A histidine on a helix, beside a leucine and a valine, marks this site on an ACT domain-containing protein from Pseudomonas aeruginosa. A 79-residue minibinder meets that helix and a nearby strand.

Target: CRASAWSPSTAARPWGRSSSIIVSMRNKPGALHELLVPFHNNGIDLTRIETRPSRSGKWTYVFFIDFVGHHKEPLIKDVLEKIGQEAVALKVLGSYPKAVL

Starting binder: ENYKLVKRERVILNMKGMSRDERFEKLLKKVQELKEEAAKILGVSVEDIDENGFIHMTIEGFPVSSRPITIEFELYKKQ

This is the structural model for those sequences.
Amino acid sequence: CRASAWSPSTAARPWGRSSSIIVSMRNKPGALHELLVPFHNNGIDLTRIETRPSRSGKWTYVFFIDFVGHHKEPLIKDVLEKIGQEAVALKVLGSYPKAVL
Amino acid sequence: ENYKLVKRERVILNMKGMSRDERFEKLLKKVQELKEEAAKILGVSVEDIDENGFIHMTIEGFPVSSRPITIEFELYKKQ
């Protein structure tokens, strides 16, 4: 039995998906540009970026990135793997239906 | 550890009529300009900002559409 009578996938039926990630990167010139170019070049549309220093390390910045698409789509998965190879850490917060009202 | 907010700027970038590549370039160019202004305020090179302060920045409204992009840019100076 499922935990509820509704499914998360049916409770919000927008026609697209959005994803959120957190990326920690060492603070160096061009870090933001290097981070965003793979999304841009692969046609993955960003919707929000927040950047601030990491509380756990003076030499790292944290990037909160929202983008259009599901993190398991092959193209997006490849982009996130590439970014993760250069990052100190990358965490997928989730993918969720885009709200369409 | 002790930081003072020394600059807060809200920038609205008009992206109407621009291609996807043009919108991306305009965003990155403006972010670089803001970083250069921050370095000037702190009296350091861009590469040395984080030895003397830090930046908190939020970008929304993104280049997928003709909607404006909003950048909230805050510069903190180390005390």
């Amino acid at each position: 039995c499922r935990a509820s009578a509704w499914s998360p996938s049916t409770a919000a039926r927008p026609w697209g998906r959005s994803s959120s990630i957190i990326v920690s990167m060492r603070n160096k010139p061009g870090a933001l540009h290097e981070l965003l170019v793979p999304f841009h070049n692969n046609g993955i549309d960003l919707t929000r970026i927040e950047t601030r220093p990491s509380r756990s390390g003076k030499w790292t910045y944290v990037f909160f990135i929202d983008f259009v698409g599901h993190h398991k789509e092959p193209l997006i998965k490849d982009v996130l793997e590439k970014i993760g190879q250069e990052a100190v850490a990358l965490k997928v917060l989730g993918s969720y239906p885009k709200a369409v009202l | 550890e002790n930081y003072k907010l020394v600059k807060r700027e809200r920038v609205i970038l008009n992206m109407k009529g621009m291609s996807r590549d043009e919108r991306f370039e305009k965003l990155l160019k403006k972010v670089q300009e803001l970083k250069e202004e921050a370095a000037k305020i702190l009296g350091v090179s861009v590469e040395d900002i984080d030895e003397n302060g830090f930046i908190h920045m939020t970008i929304e409204g993104f280049p997928v559409s003709s909607r404006p992009i909003t950048i909230e840019f805050e510069l903190y100076k180390k005390q």

All structures and effects here are computed from a model's assessment of the interface, not measured. Each variant mutates the best binder so far, the current lead, and is compared with it.

## Variant 1

Binder Phe24 rests on the target's Leu36, Val37 and His40, Met57 pairs with target Thr51, and Phe62 covers target Leu46 to Ile49. What does F24V/M57V/F62V do?

Prediction: It comes out far behind, and the model cannot place it reliably. Shrinking all three side chains probably removes too much nonpolar surface.

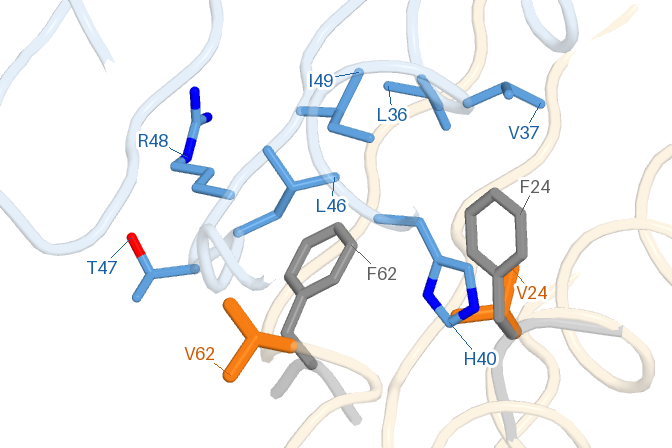
F24V and F62V overlaid on the earlier pose near target Leu36, His40 and Ile49, with old side chains gray, new ones orange and target residues blue. Each close-up shows one of several predicted models, with close polar atoms joined by dashes; only those that persist from model to model count as bonds in the text.

## Variant 2

Binder Glu60 forms a salt bridge with target Arg48. How does replacing it and both those phenylalanines, in F24H/E60I/F62Y, fare?

Prediction: This variant comes out behind. Tyr62 still reaches the target and Ile60 touches Arg48 without a bridge, while His24 keeps only target His40. Uncovering the target's Leu36 and Val37 may be the cost.

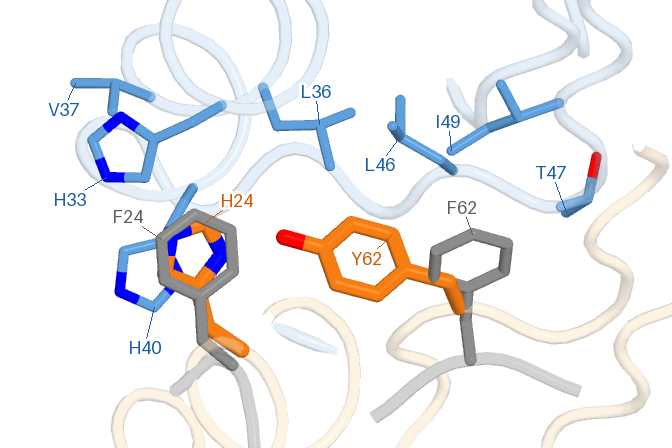
F24H and F62Y near target Leu36, Val37, His40 and Leu46.

## Variant 3

Binder Leu28 touches target His33, and the backbone of binder Ile55 hydrogen-bonds to target Tyr61. What follows from L28N/I55E?

Prediction: The pair comes out behind. Both contacts survive, so they offer no explanation, though both side chains have become polar.

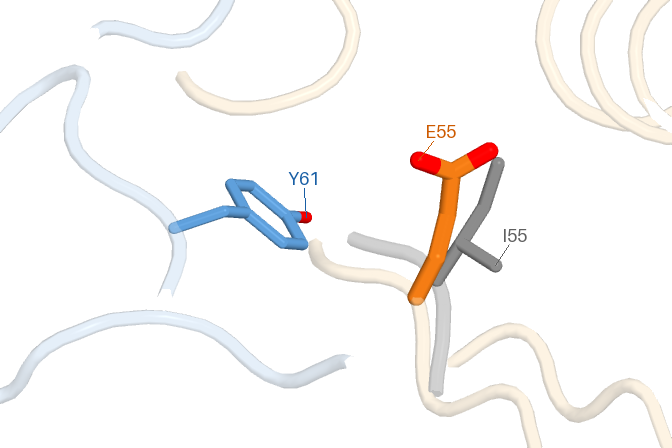
I55E beside target Tyr61.

## Variant 4

L28K/E47K/E60H replaces the binder's leucine at target His33, a glutamate grazing target Pro29, and the partner of target Arg48. Where does it land?

Prediction: It lands far behind. Lys28 and His60 keep their neighbors, but the salt bridge goes and Lys47 makes no lasting contact. Added positive charge may suit this arginine-bearing site poorly.

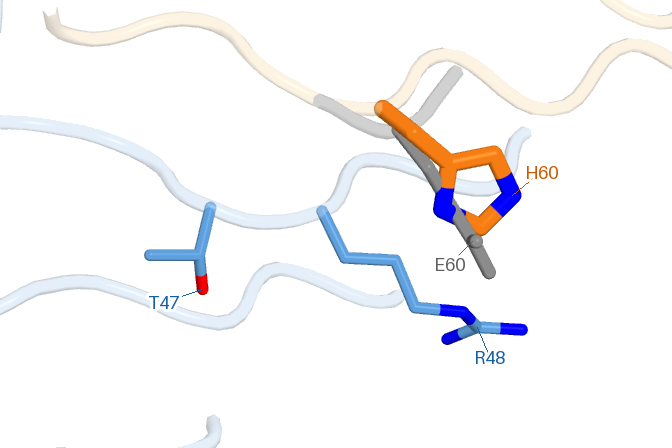
E60H near target Thr47 and Arg48.

## Variant 5

Binder Gly61 only brushes target Thr47. What happens when it changes along with Leu28, the neighbor of target His33, in L28M/G61F?

Prediction: The variant comes out ahead and becomes the current lead. Met28 reaches target Leu32 as well as His33. Phe61 covers target Leu46 to Ile49 and pairs its backbone with Thr47, taking over from binder Phe62. Better nonpolar coverage and longer strand pairing probably help, though neither mutation is tested alone.

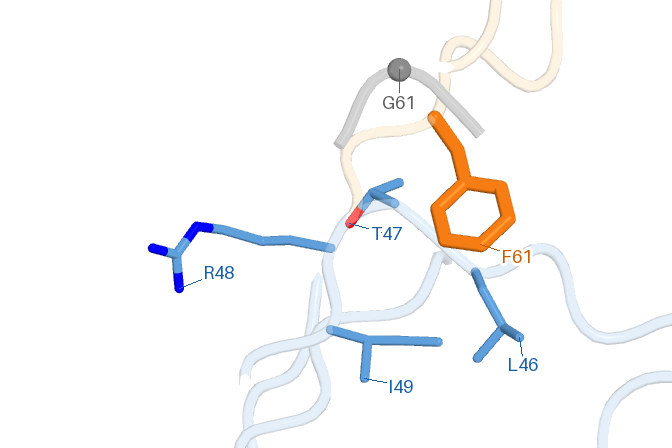
G61F against target Leu46, Thr47, Arg48 and Ile49.

## Variant 6

Binder Phe54 lies on target Pro53, His56 hydrogen-bonds to target Glu50, and Glu60 pairs with target Arg48. How does F54R/H56A/E60D compare?

Prediction: It comes out behind. Asp60 keeps the bridge and Arg54 still touches the proline, but Ala56 loses the hydrogen bond, a plausible cause.

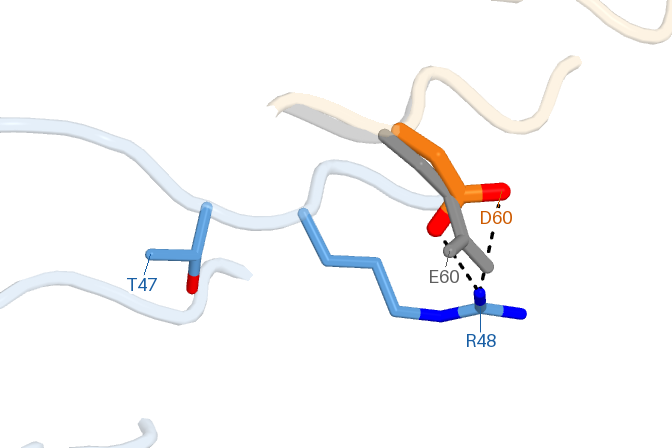
E60D near target Thr47 and Arg48.

## Variant 7

Binder Asp50 hydrogen-bonds to the target's Asn27 and Tyr61, while binder Phe62 and Thr70 have no lasting target contact. What about D50P/F62L/T70I?

Prediction: Coming out ahead, this becomes the current lead. Pro50 settles against the target's Lys58 and Trp59, and binder Glu47, Glu51 and Thr58 gain contacts. Proline may shape the loop favorably, although Leu62 and Ile70, still off the interface, could contribute indirectly.

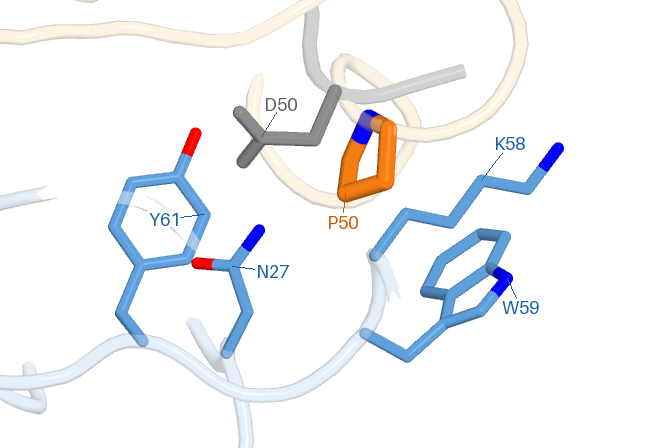
D50P among target Asn27, Lys58, Trp59 and Tyr61.

## Variant 8

The binder's Met28, Phe54 and Thr58 touch the target's Leu32 and His33, Pro53, and Glu50, respectively. How does M28K/F54M/T58R do?

Prediction: The lead comes out far ahead of it. Met54 stays on the proline, but Lys28 loses Leu32, Arg58 only skims the strand, and binder Glu60 loses its bridge. Positive charge near target Arg48 may be unwelcome.

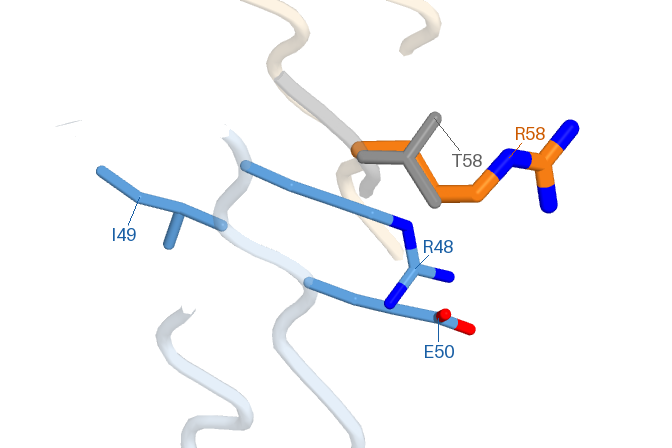
T58R near target Arg48, Ile49 and Glu50.

## Variant 9

P50H/E60Q replaces the binder's proline at target Lys58 and Trp59 and neutralizes the partner of target Arg48. What is the effect?

Prediction: The result is about level, and the lead stays. His50 trades Trp59 for a hydrogen bond to target Asn27, while Gln60 leaves Arg48. The bridge may be dispensable, or the changes may offset each other.

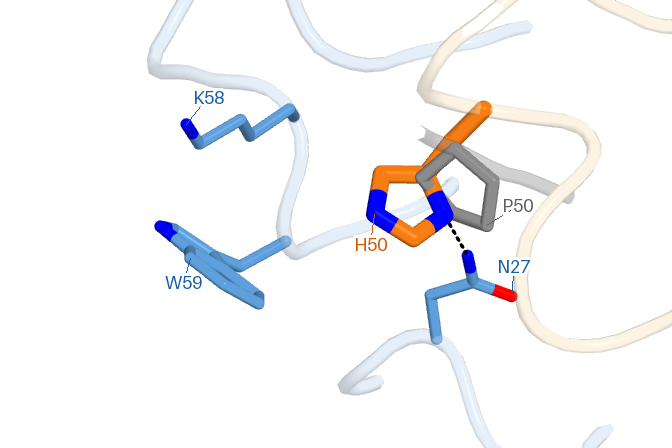
P50H near target Asn27, Lys58 and Trp59.

## Variant 10

Binder Phe24 now spans target His33 to His40, Ile59 pairs with and leans on target Ile49, and Glu60 bridges to target Arg48. What does F24Y/I59S/E60I bring?

Prediction: It comes out far behind, with no dependable placement. A hydroxyl on the helix patch and a small polar residue facing Ile49 could each spoil nonpolar packing.

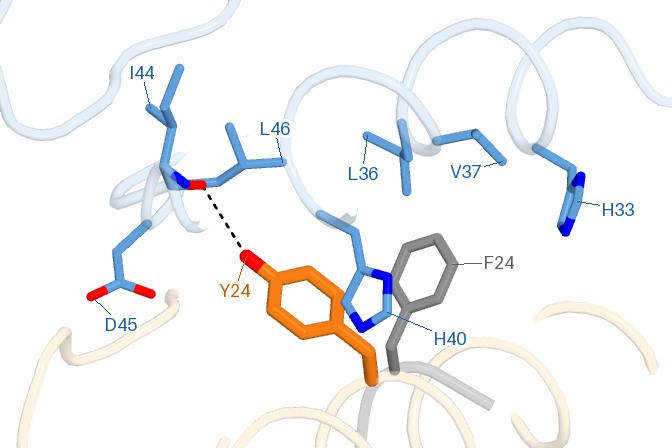
F24Y near target His33, Leu36, Val37 and His40.

## Variant 11

Binder His56 touches the target's Glu50 and Arg52, and binder Phe61 covers target Leu46, Thr47 and Ile49. How does H56R/F61L fare?

Prediction: These mutations come out behind. Leu61 preserves the contacts, while Arg56 bridges to Glu50 but sits near the like-charged Arg52. Repulsion may contribute, as may the binder loop's lost contact with target Trp59.

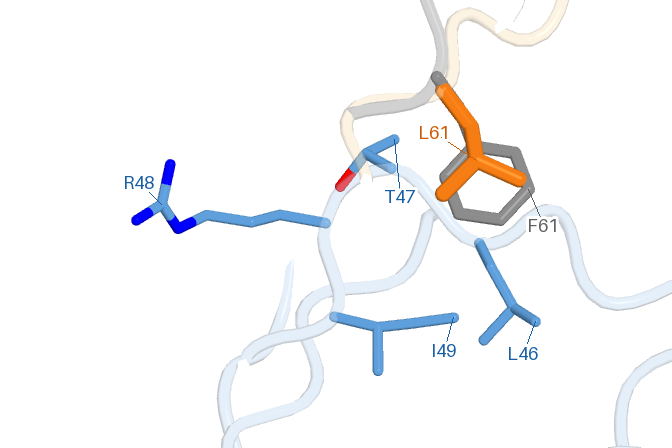
F61L against target Leu46, Thr47, Arg48 and Ile49.

## Variant 12

Binder Glu47 touches target Pro29, and binder Ile55 bonds through its backbone to target Tyr61. Where does E47D/I55Y finish?

Prediction: It finishes roughly even, leaving the lead unchanged. Asp47 adds a backbone hydrogen bond with target Asn27, while Tyr55 exchanges its own for contact with target Thr51 and Tyr61. Gains and losses may balance.

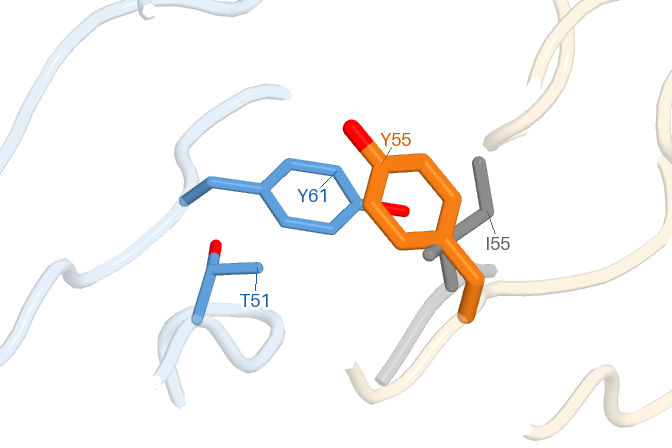
I55Y beside target Thr51 and Tyr61.

## Variant 13

Binder Lys35 and Pro63 graze the target's Leu32 and Leu101, respectively, and binder Phe54 lies on target Pro53. What comes of K35Y/F54L/P63F?

Prediction: The variant comes out far behind. Leu54 keeps the proline, Tyr35 skims target Tyr61, and Phe63 reaches target His40, Asp45 and Leu46. The binder loses target Trp59 and the hydrogen bond to Tyr61, suggesting an unfavorable shift.

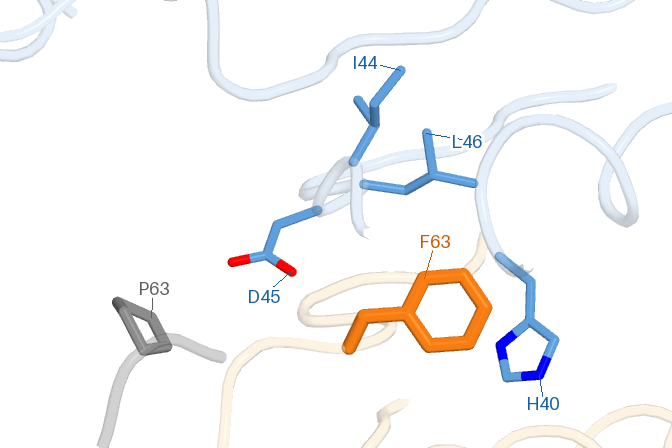
P63F near target His40, Asp45 and Leu46, with the old binder overlaid on the new pose.

## Variant 14

Binder Arg20 bonds to the target's His40 and Asp45, Phe24 covers the target helix, and Glu51 touches target Trp59. How does R20M/F24W/E51P compare?

Prediction: It comes out behind. Trp24 and Pro51 keep their partners, but Met20 loses the polar bonds and binder Met28 leaves target Leu32. The larger ring may crowd the helices.

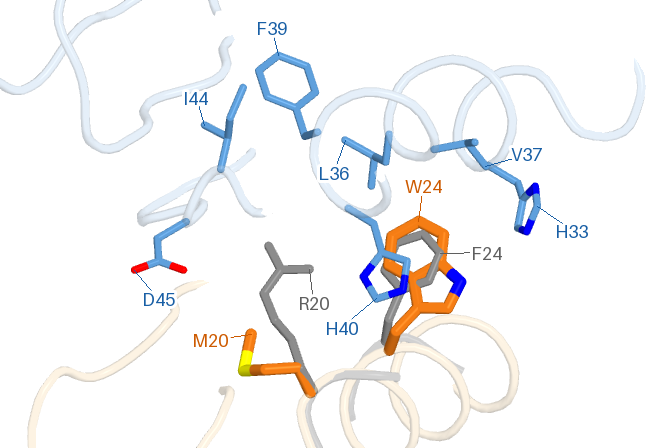
R20M and F24W near target Leu36, Val37, His40 and Asp45.

## Variant 15

F24D/E47M/T58I changes the binder's contacts with the target's helix, Pro29 and Glu50, respectively. What results?

Prediction: The lead comes out ahead of this variant. Ile58 adds target Arg48 and Met47 only brushes Pro29. Asp24 hydrogen-bonds to target His40 but abandons Leu36 and Val37, probably a poor trade.

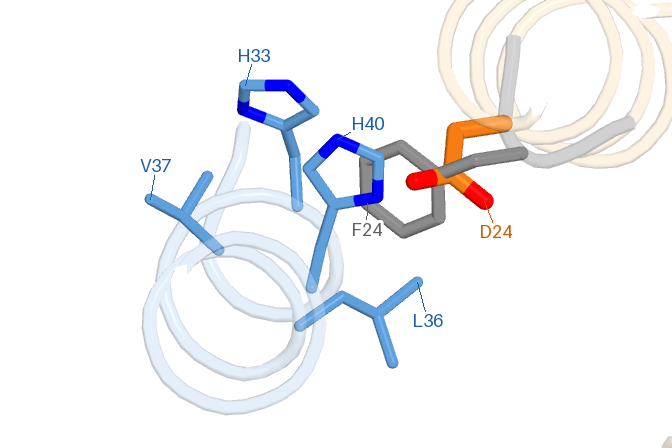
F24D near target His33, Leu36, Val37 and His40.

## Variant 16

Binder Arg20 and Glu60 form salt bridges with the target's Asp45 and Arg48. What happens with R20I/E60I?

Prediction: The two designs come out about level, and the lead stays. Ile20 rests on target His40 and Ile60 grazes target Thr47. Both bridges vanish, so neither appears essential.

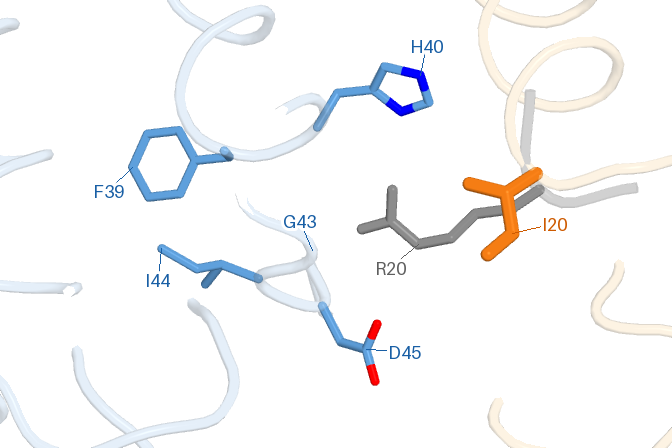
R20I near target His40, Gly43 and Asp45.

## What the target wants

The best design is variant 7, carrying L28M/D50P/G61F/F62L/T70I. It comes out far ahead of the start in the prediction, with a confidently modelled interface.

Final binder: ENYKLVKRERVILNMKGMSRDERFEKLMKKVQELKEEAAKILGVSVEDIPENGFIHMTIEFLPVSSRPIIIEFELYKKQ

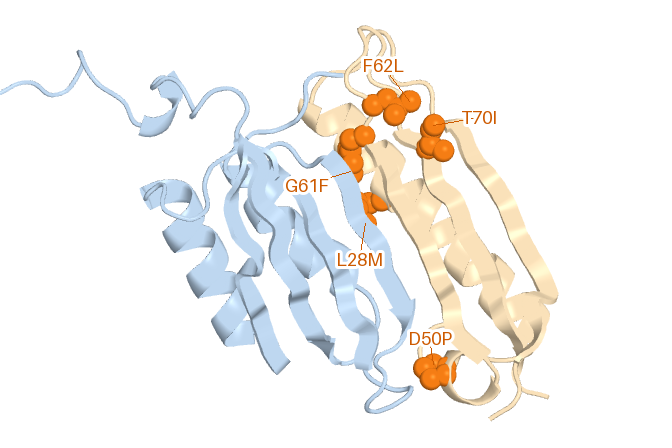
The final complex, with the target pale blue, the binder pale orange and side chains differing from the start as orange spheres.

Since mutations always come in groups, individual preferences are inferences. On the target helix, the predictions favor phenylalanine at binder position 24, over Leu36 and Val37, and methionine at 28, reaching Leu32 and His33.

Along the target strand, they favor backbone pairing through binder positions 57, 59 and 61, with nonpolar Ile59 and Phe61 against target Ile49. They also favor keeping binder Phe54 on target Pro53 and binder His56 beside target Glu50. Proline or histidine suits binder position 50, near target Lys58, and the salt bridges from positions 20 and 60 appear optional.

The predictions argue against small or polar residues at binder positions 24, 28 and 59, added positive charge near the target's Arg48 and Arg52, and extra bulk that shifts the binder.